The target was a HigB family toxin of a type II toxin-antitoxin system from Chitinophagaceae.

Target sequence: MRLLARPIVNDFIRKHPPASVPLNDWFRKTEKADWRDFVHVKETFNSCDGIGNDRYVFNIGGNNYCVVAMINFRARFVYIRGVLTHAEYDSMRGKLDSL

Starting nanobody, numbered sequentially like the target: QVQLVESGGGSVQAGGSLRLSCAASGSTSSPYDMGWYRQAPGKQRELVAAITRDDNPGYADFVKGRFTISRDNAKNTVYLQMNSLKPEDTAVYYCKAALQASPEDFRLYHYWGQGTQVTVSS

Co-folded model of the target and the binder:
Amino acid sequence: MRLLARPIVNDFIRKHPPASVPLNDWFRKTEKADWRDFVHVKETFNSCDGIGNDRYVFNIGGNNYCVVAMINFRARFVYIRGVLTHAEYDSMRGKLDSL
Amino acid sequence: QVQLVESGGGSVQAGGSLRLSCAASGSTSSPYDMGWYRQAPGKQRELVAAITRDDNPGYADFVKGRFTISRDNAKNTVYLQMNSLKPEDTAVYYCKAALQASPEDFRLYHYWGQGTQVTVSS
């Protein structure tokens, strides 16, 4: 997949250095993947959820972090919309699908 | 309490069809993504099909156009139409859903049904 908006992740890693390893692992797996639909995403990341409005939530570093991304399967784009701690994710009620 | 209830399993001959249903009850909100997994004896559980809240379906490669996943959000129900069934499709089929445990908890929890047996004889 082609990853877009990488600076969001770099900014999060600066604030949360322990996230570096699990987020870089997520990057490598996503760049290598050829996701044709939601099932192929789940085969790579089994805890990934589709939250609506083409947005997907990935659990990263166990339960510590999540990535919210838009995925265009036809164009093979993954557009990163946000990186959150799980505390921030829990506070984002009803807003995750508008990121 | 959230419960997923599967139905529509059974025995058919090869080339036959079955329609599985799974209803989510006890939730205060509609499920997000829903899906179907299967497990044959001595094998790992494998993803068959999944569908997002916005009706974006996906299928495992082994489905090869034989199965169709759909959902009815008004009924909190997911369906799996299985056509051209093969003996290799014999397994216990499990429903899975992502949803909130309570209105105050914004985390998505994953819930499983108890499973329904599908048997395809040659």

All structures and binding effects described here were computed, and none is an experimental observation.

The first variant carried G58R in CDR2 and was expected to reduce affinity. It put a long, charged side chain where there had been none. Neither it nor the starting nanobody could be placed reliably on the target, so no contact explained the result. The starting sequence remained the working design.

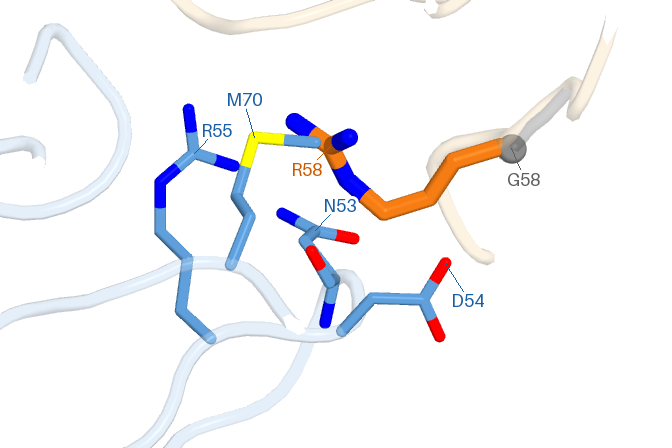
G58R near target N53, D54 and R55, with the old binder overlaid on the new pose, the old residue in gray, the new in orange and target residues in blue. Dashes in these pictures mark polar contacts in a single prediction; the text goes by what most predictions agree on, which may be fewer bonds.

D54Y in CDR2, together with L108K in CDR3, was also expected to reduce affinity. An acid became aromatic and a hydrophobic residue became charged, but the binding mode stayed uncertain, and both changes were dropped.

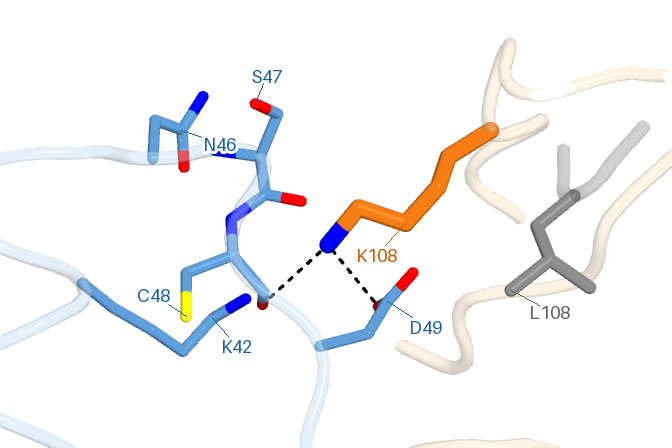
L108K near target K42, S47 and D49, with the old binder overlaid on the new pose.

Combining D54L with the CDR3 changes F106S and H110Y lowered the expected affinity. Again there was no dependable model of the complex from which to read a cause, and the working design stood.

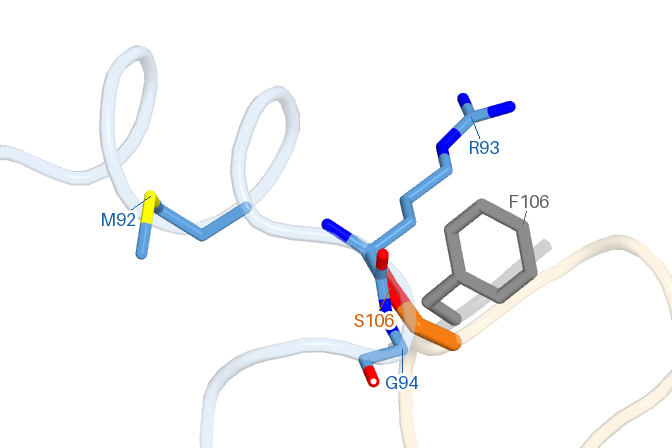
F106S near target M92, R93 and G94, with the old binder overlaid on the new pose.

F106L alone was expected to enhance affinity. A defined binding mode emerged, in which the leucine rested against target M92 and R93. Leucine is hydrophobic like phenylalanine but smaller and more flexible, and it may have fitted more easily against these long side chains. This variant became the working design.

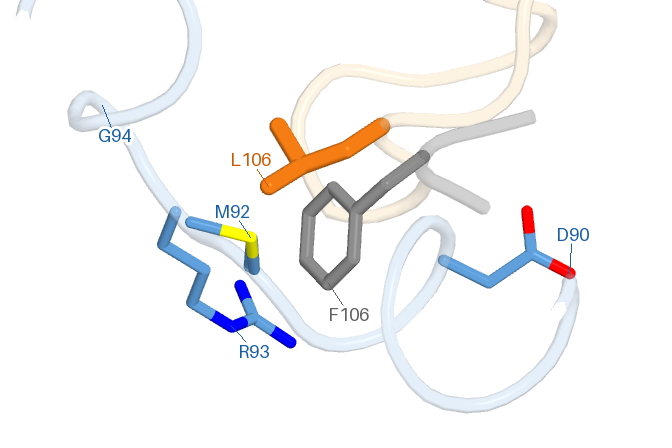
F106L beside target D90, M92 and R93.

Y32F in CDR1, with P57L and G58E in CDR2, was expected to reduce affinity sharply. Binder Y32 had lain against target I51, while binder P57 grazed target D37 and binder G58 grazed target D37 and V39. The variant had no reliable placement. A glutamate so near D37 could have been repelled, although the other changes may also have contributed.

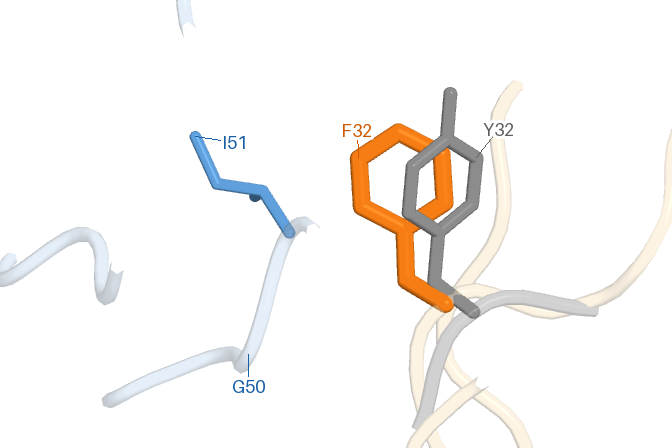
Y32F near target G50 and I51, with the variant overlaid on the earlier pose.

Pairing G58S with L106F brought a large expected reduction in affinity. The pair removed the leucine that met target M92 and R93 and added a side chain near target D37 and V39, and the binding mode became uncertain. Undoing the earlier gain at position 106 probably explained at least part of the loss.

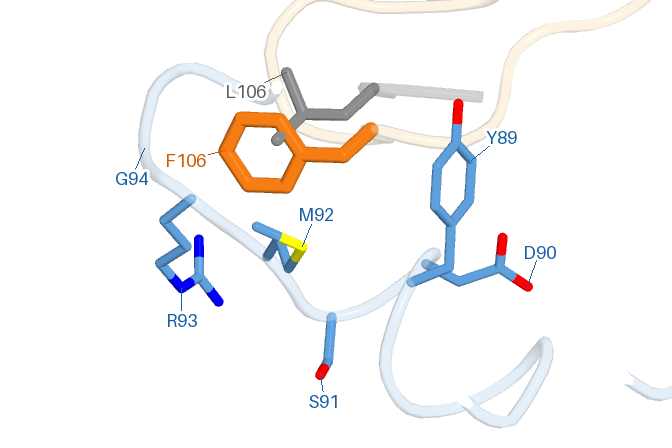
L106F beside target Y89, D90, M92 and R93.

The CDR2 changes P57I and Y59G were expected to reduce affinity. Binder P57 had lightly touched target D37, and the backbone of binder Y59 had formed a hydrogen bond with it. Losing a proline and gaining a glycine both free the backbone, which may have loosened this segment, and the variant could not be positioned with confidence.

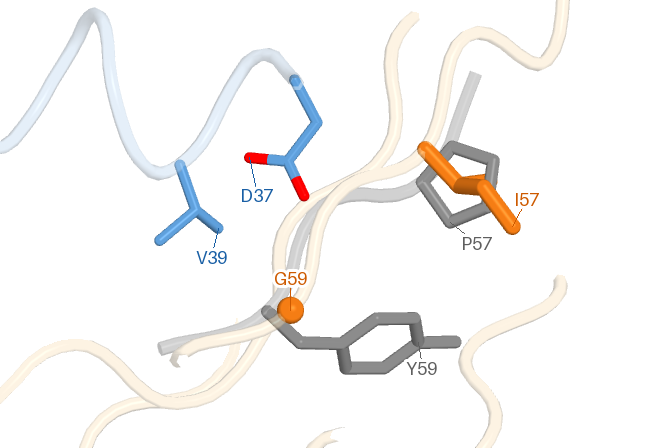
Y59G and P57I beside target D37 and V39.

For G58R with E104Y and L106Y, the expected affinity fell steeply. Binder E104 had skimmed target R93, next to the contact made by binder L106. The variant put large rings at both CDR3 positions and repeated an arginine that had already fared poorly alone. No clear binding mode survived.

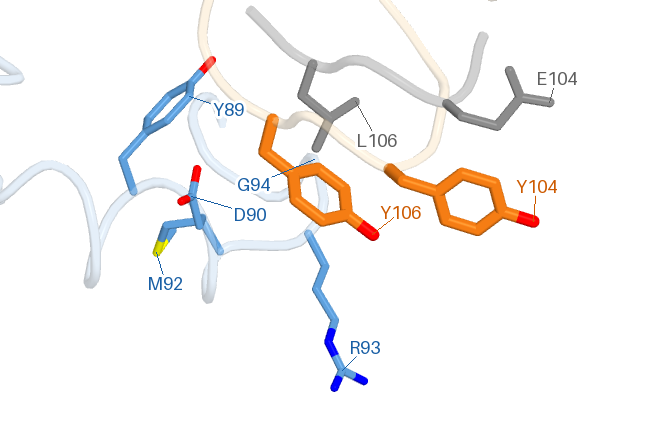
L106Y and E104Y beside target D90, M92 and R93.

A variant with M34W, D55G, G58S and L106F was expected to reduce affinity greatly. Binder M34 in CDR1 and D55 in CDR2 had made no lasting contact with the target. The other two changes had already lost heavily as a pair, so the uncertain complex said little about M34W or D55G.

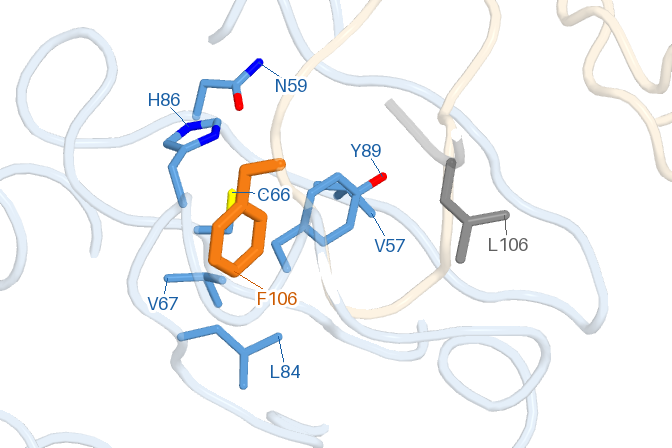
L106F near target C66, H86 and Y89, with the variant overlaid on the earlier pose.

Y59H, K96Y, E104W and R107K together were expected to reduce affinity. Replacing binder K96 removed a positive charge near target K42, which might have helped. However, the variant also altered binder Y59 at its backbone bond to target D37, binder E104 beside target R93, and binder R107, which had formed a salt bridge with target D90. With its placement unresolved, no single cause could be assigned.

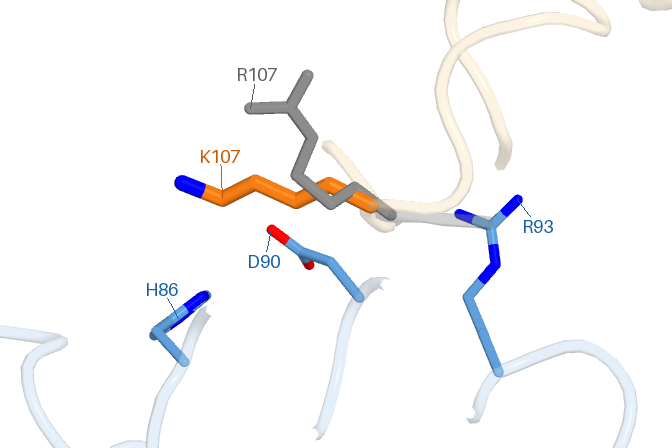
R107K beside target H86, D90 and R93.

The CDR3 pair D105R and R107M was expected to enhance affinity. Binder D105 had made no consistent contact, whereas the new arginine brushed target D90 and R93. Position 107 gave up its salt bridge, but the methionine nestled against target C66, H86, Y89 and D90, and its backbone formed a hydrogen bond with D90. A flexible, nonpolar chain plausibly suited this partly aromatic surface between a strand and a helix.

Binder L106 also gained contacts with target Y89 and L96 and a backbone bond to D90, while binder T52 and D54 lost their contacts with target Y56 and G52, respectively. Both changes entered the working design, their separate contributions unknown.

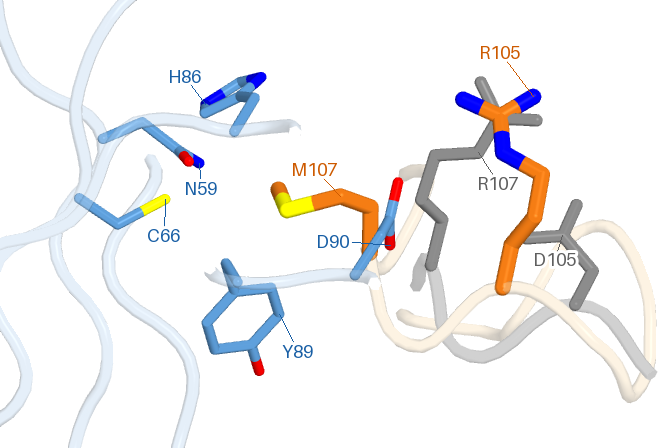
R107M and D105R beside target C66, H86, Y89 and D90.

On its own, E104Y was expected to reduce affinity. The backbone of binder E104 had by now formed a hydrogen bond with target R93, but the tyrosine made only glancing contact there, and binder M107 lost touch with target C66. Exchanging an acid for a bulky ring beside an arginine seemed to shift the loop, and the glutamate was kept.

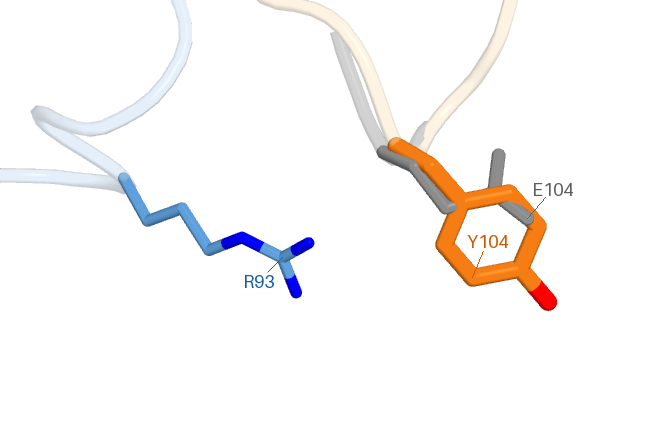
E104Y beside target R93.

M34W with the CDR2 changes I51V and N56R raised the expected affinity. None of the old residues had engaged the target consistently, and the tryptophan did not either. The valine lightly touched target F38, and the arginine formed a salt bridge with target D54.

Nearby, binder T52 settled against target G50 and Y56, and binder D33 traded a salt bridge with target K42 for a hydrogen bond to the backbone of target G50. The new charge pair and a closer fit to this strand were both plausible sources of the gain. All three changes were carried forward.

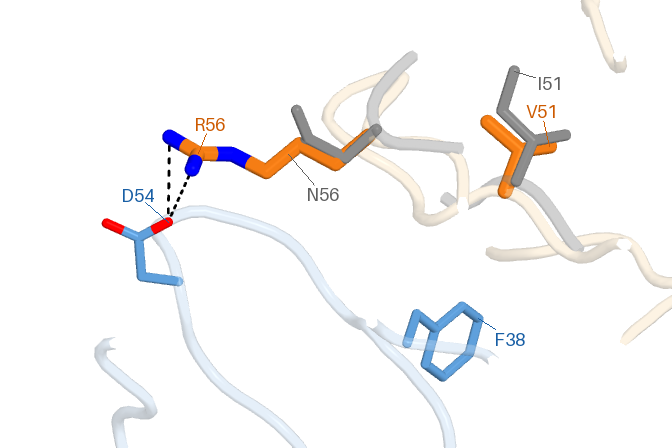
N56R and I51V with target D54 and F38.

D33G, G58A, L106Y and L108E were together expected to reduce affinity substantially. Binder D33 had contacted target F38, D49 and G50, binder L106 had covered target Y89, D90, M92 and R93, and binder L108 had leaned on target D49. Glycine could not make the side-chain bond to G50, glutamate risked repulsion from D49, and alanine added bulk near target D37. Any of these, or the large ring at 106, might have cost the variant its defined placement.

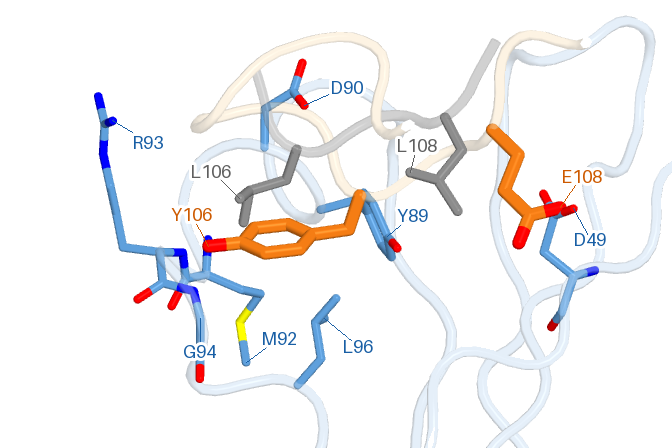
L106Y and L108E near target D49, Y89, D90 and M92, with the variant overlaid on the earlier pose.

A large reduction in affinity was also expected from V51I, G58S, L106F and M107H. This variant included the unfavorable pair at 58 and 106, enlarged the valine beside target F38, and put a polar ring in place of the methionine against target C66, H86 and Y89. Its binding mode was unresolved, and the effect of the histidine could not be separated.

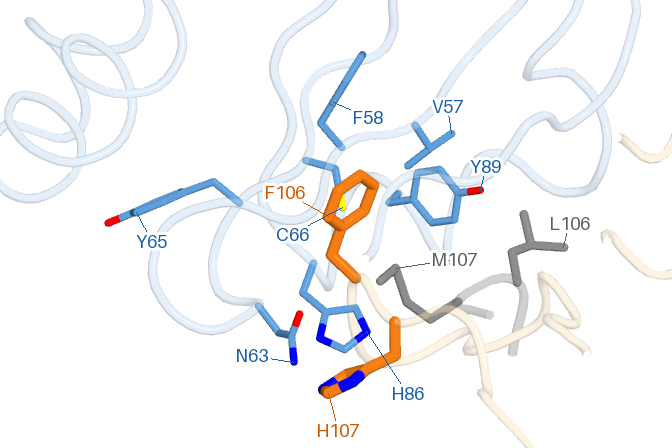
L106F and M107H near target C66, H86 and Y89, with the variant overlaid on the earlier pose.

D55G with the CDR3 changes Q100R, A101P and L106H was expected to enhance affinity. Positions 55, 100 and 101 had no persistent target contact before or after. Compared with leucine, the histidine lay against target L96 rather than R93, while keeping the contacts with Y89, D90 and M92 and the backbone bond to D90. It added a bond between its own backbone and that of target D90, and another from its side chain to the backbone of target M92.

Binder R105 also drew closer to target D90, although binder R53 lost a hydrogen bond to the backbone of target I51. A compact ring able to both pack and hydrogen-bond offered a likely explanation, but the other changes could have helped through loop shape or charge. All four joined the working design.

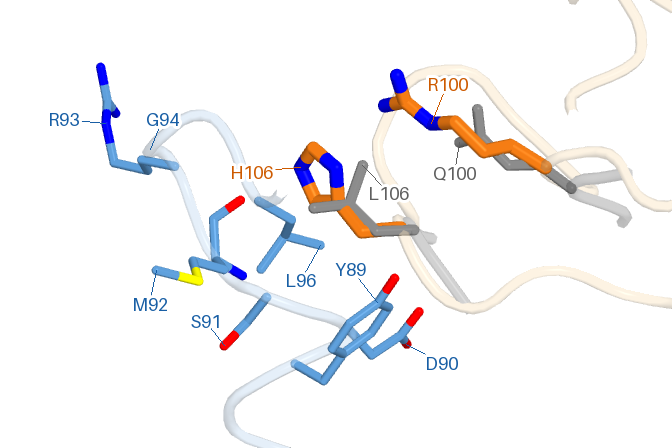
L106H and Q100R, shown with target Y89, D90, M92 and L96.

D33E with V51I was expected to reduce affinity by a wide margin. The glutamate reached target K42 to form a salt bridge and kept the bond to target G50, but it no longer rested against target D49, whose negative charge remained close. The isoleucine grazed target F38 much as valine had. Meanwhile, binder T52 lost its contacts with target G50 and Y56, and binder R53 lost its backbone bond to G50. The slightly larger side chains may have pushed CDR2 off the strand, at a cost the salt bridge did not repay.

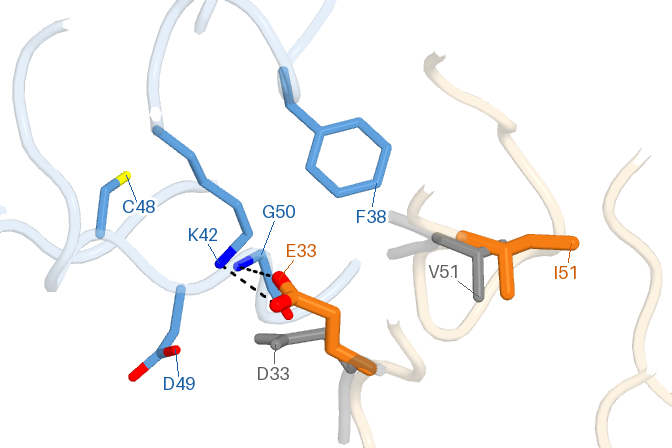
D33E and V51I beside target F38, K42, D49 and G50.

R56S with L108Y was expected to reduce affinity severely. Serine could not maintain the salt bridge with target D54, and tyrosine put a larger ring where leucine had met target D49. The variant could not be placed reliably, and neither change was kept.

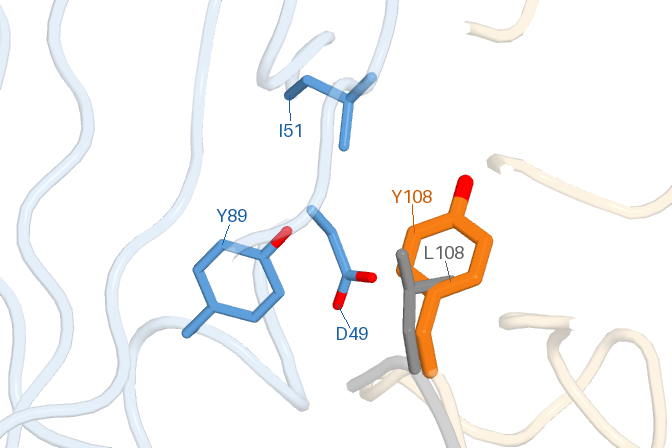
L108Y near target D49, I51 and Y89, with the variant overlaid on the earlier pose.

The best design overall was the working design formed by adding D55G, Q100R, A101P and L106H. Relative to the start, it carried M34W, I51V, D55G, N56R, Q100R, A101P, D105R, F106H and R107M. It was expected to have far higher affinity, and its interface was modelled with confidence.

Final sequence: QVQLVESGGGSVQAGGSLRLSCAASGSTSSPYDWGWYRQAPGKQRELVAAVTRDGRPGYADFVKGRFTISRDNAKNTVYLQMNSLKPEDTAVYYCKAALRPSPERHMLYHYWGQGTQVTVSS

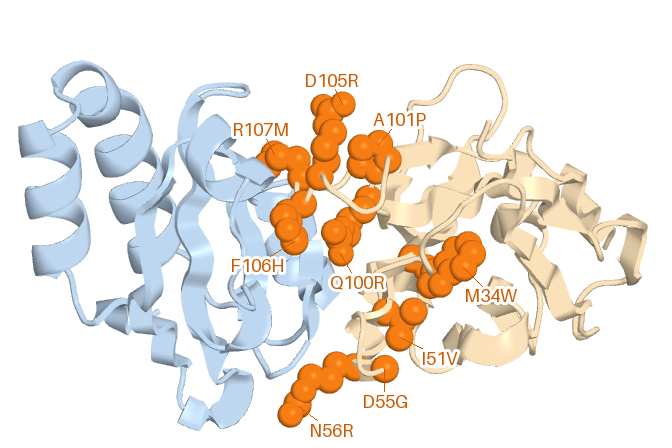
The final complex, with the target in pale blue, the binder in pale orange and side chains that differ from the start as orange spheres.

The predictions favored a binder that engaged two main regions of this target. At the surface formed by target C66, H86, Y89, D90, M92 and L96, they favored CDR3 with arginine at 105 to pair with D90, a medium-sized residue at 106 and a flexible hydrophobic methionine at 107. Leucine outperformed phenylalanine at 106, and the best design had histidine there, which could also bond to the target backbone.

Around target F38 and the stretch from D49 to D54, the favored arrangement had a short acid at binder position 33, valine at 51 and arginine at 56 opposite target D54. It preserved the close fit of binder T52 and R53 to the strand and of binder L108 and H110 to target D49. At the margins, binder Y32 met target I51, the backbone of binder Y59 bonded to target D37, and framework residues L47 and D61 met target V39 and R36, respectively.

The predictions argued against tyrosine at binder position 104, phenylalanine or tyrosine at 106, replacing G58 or L108, and gaining a salt bridge at the expense of the fit along the strand. Most of these preferences came from combined changes, so they were firmer for groups of residues than for any one side chain.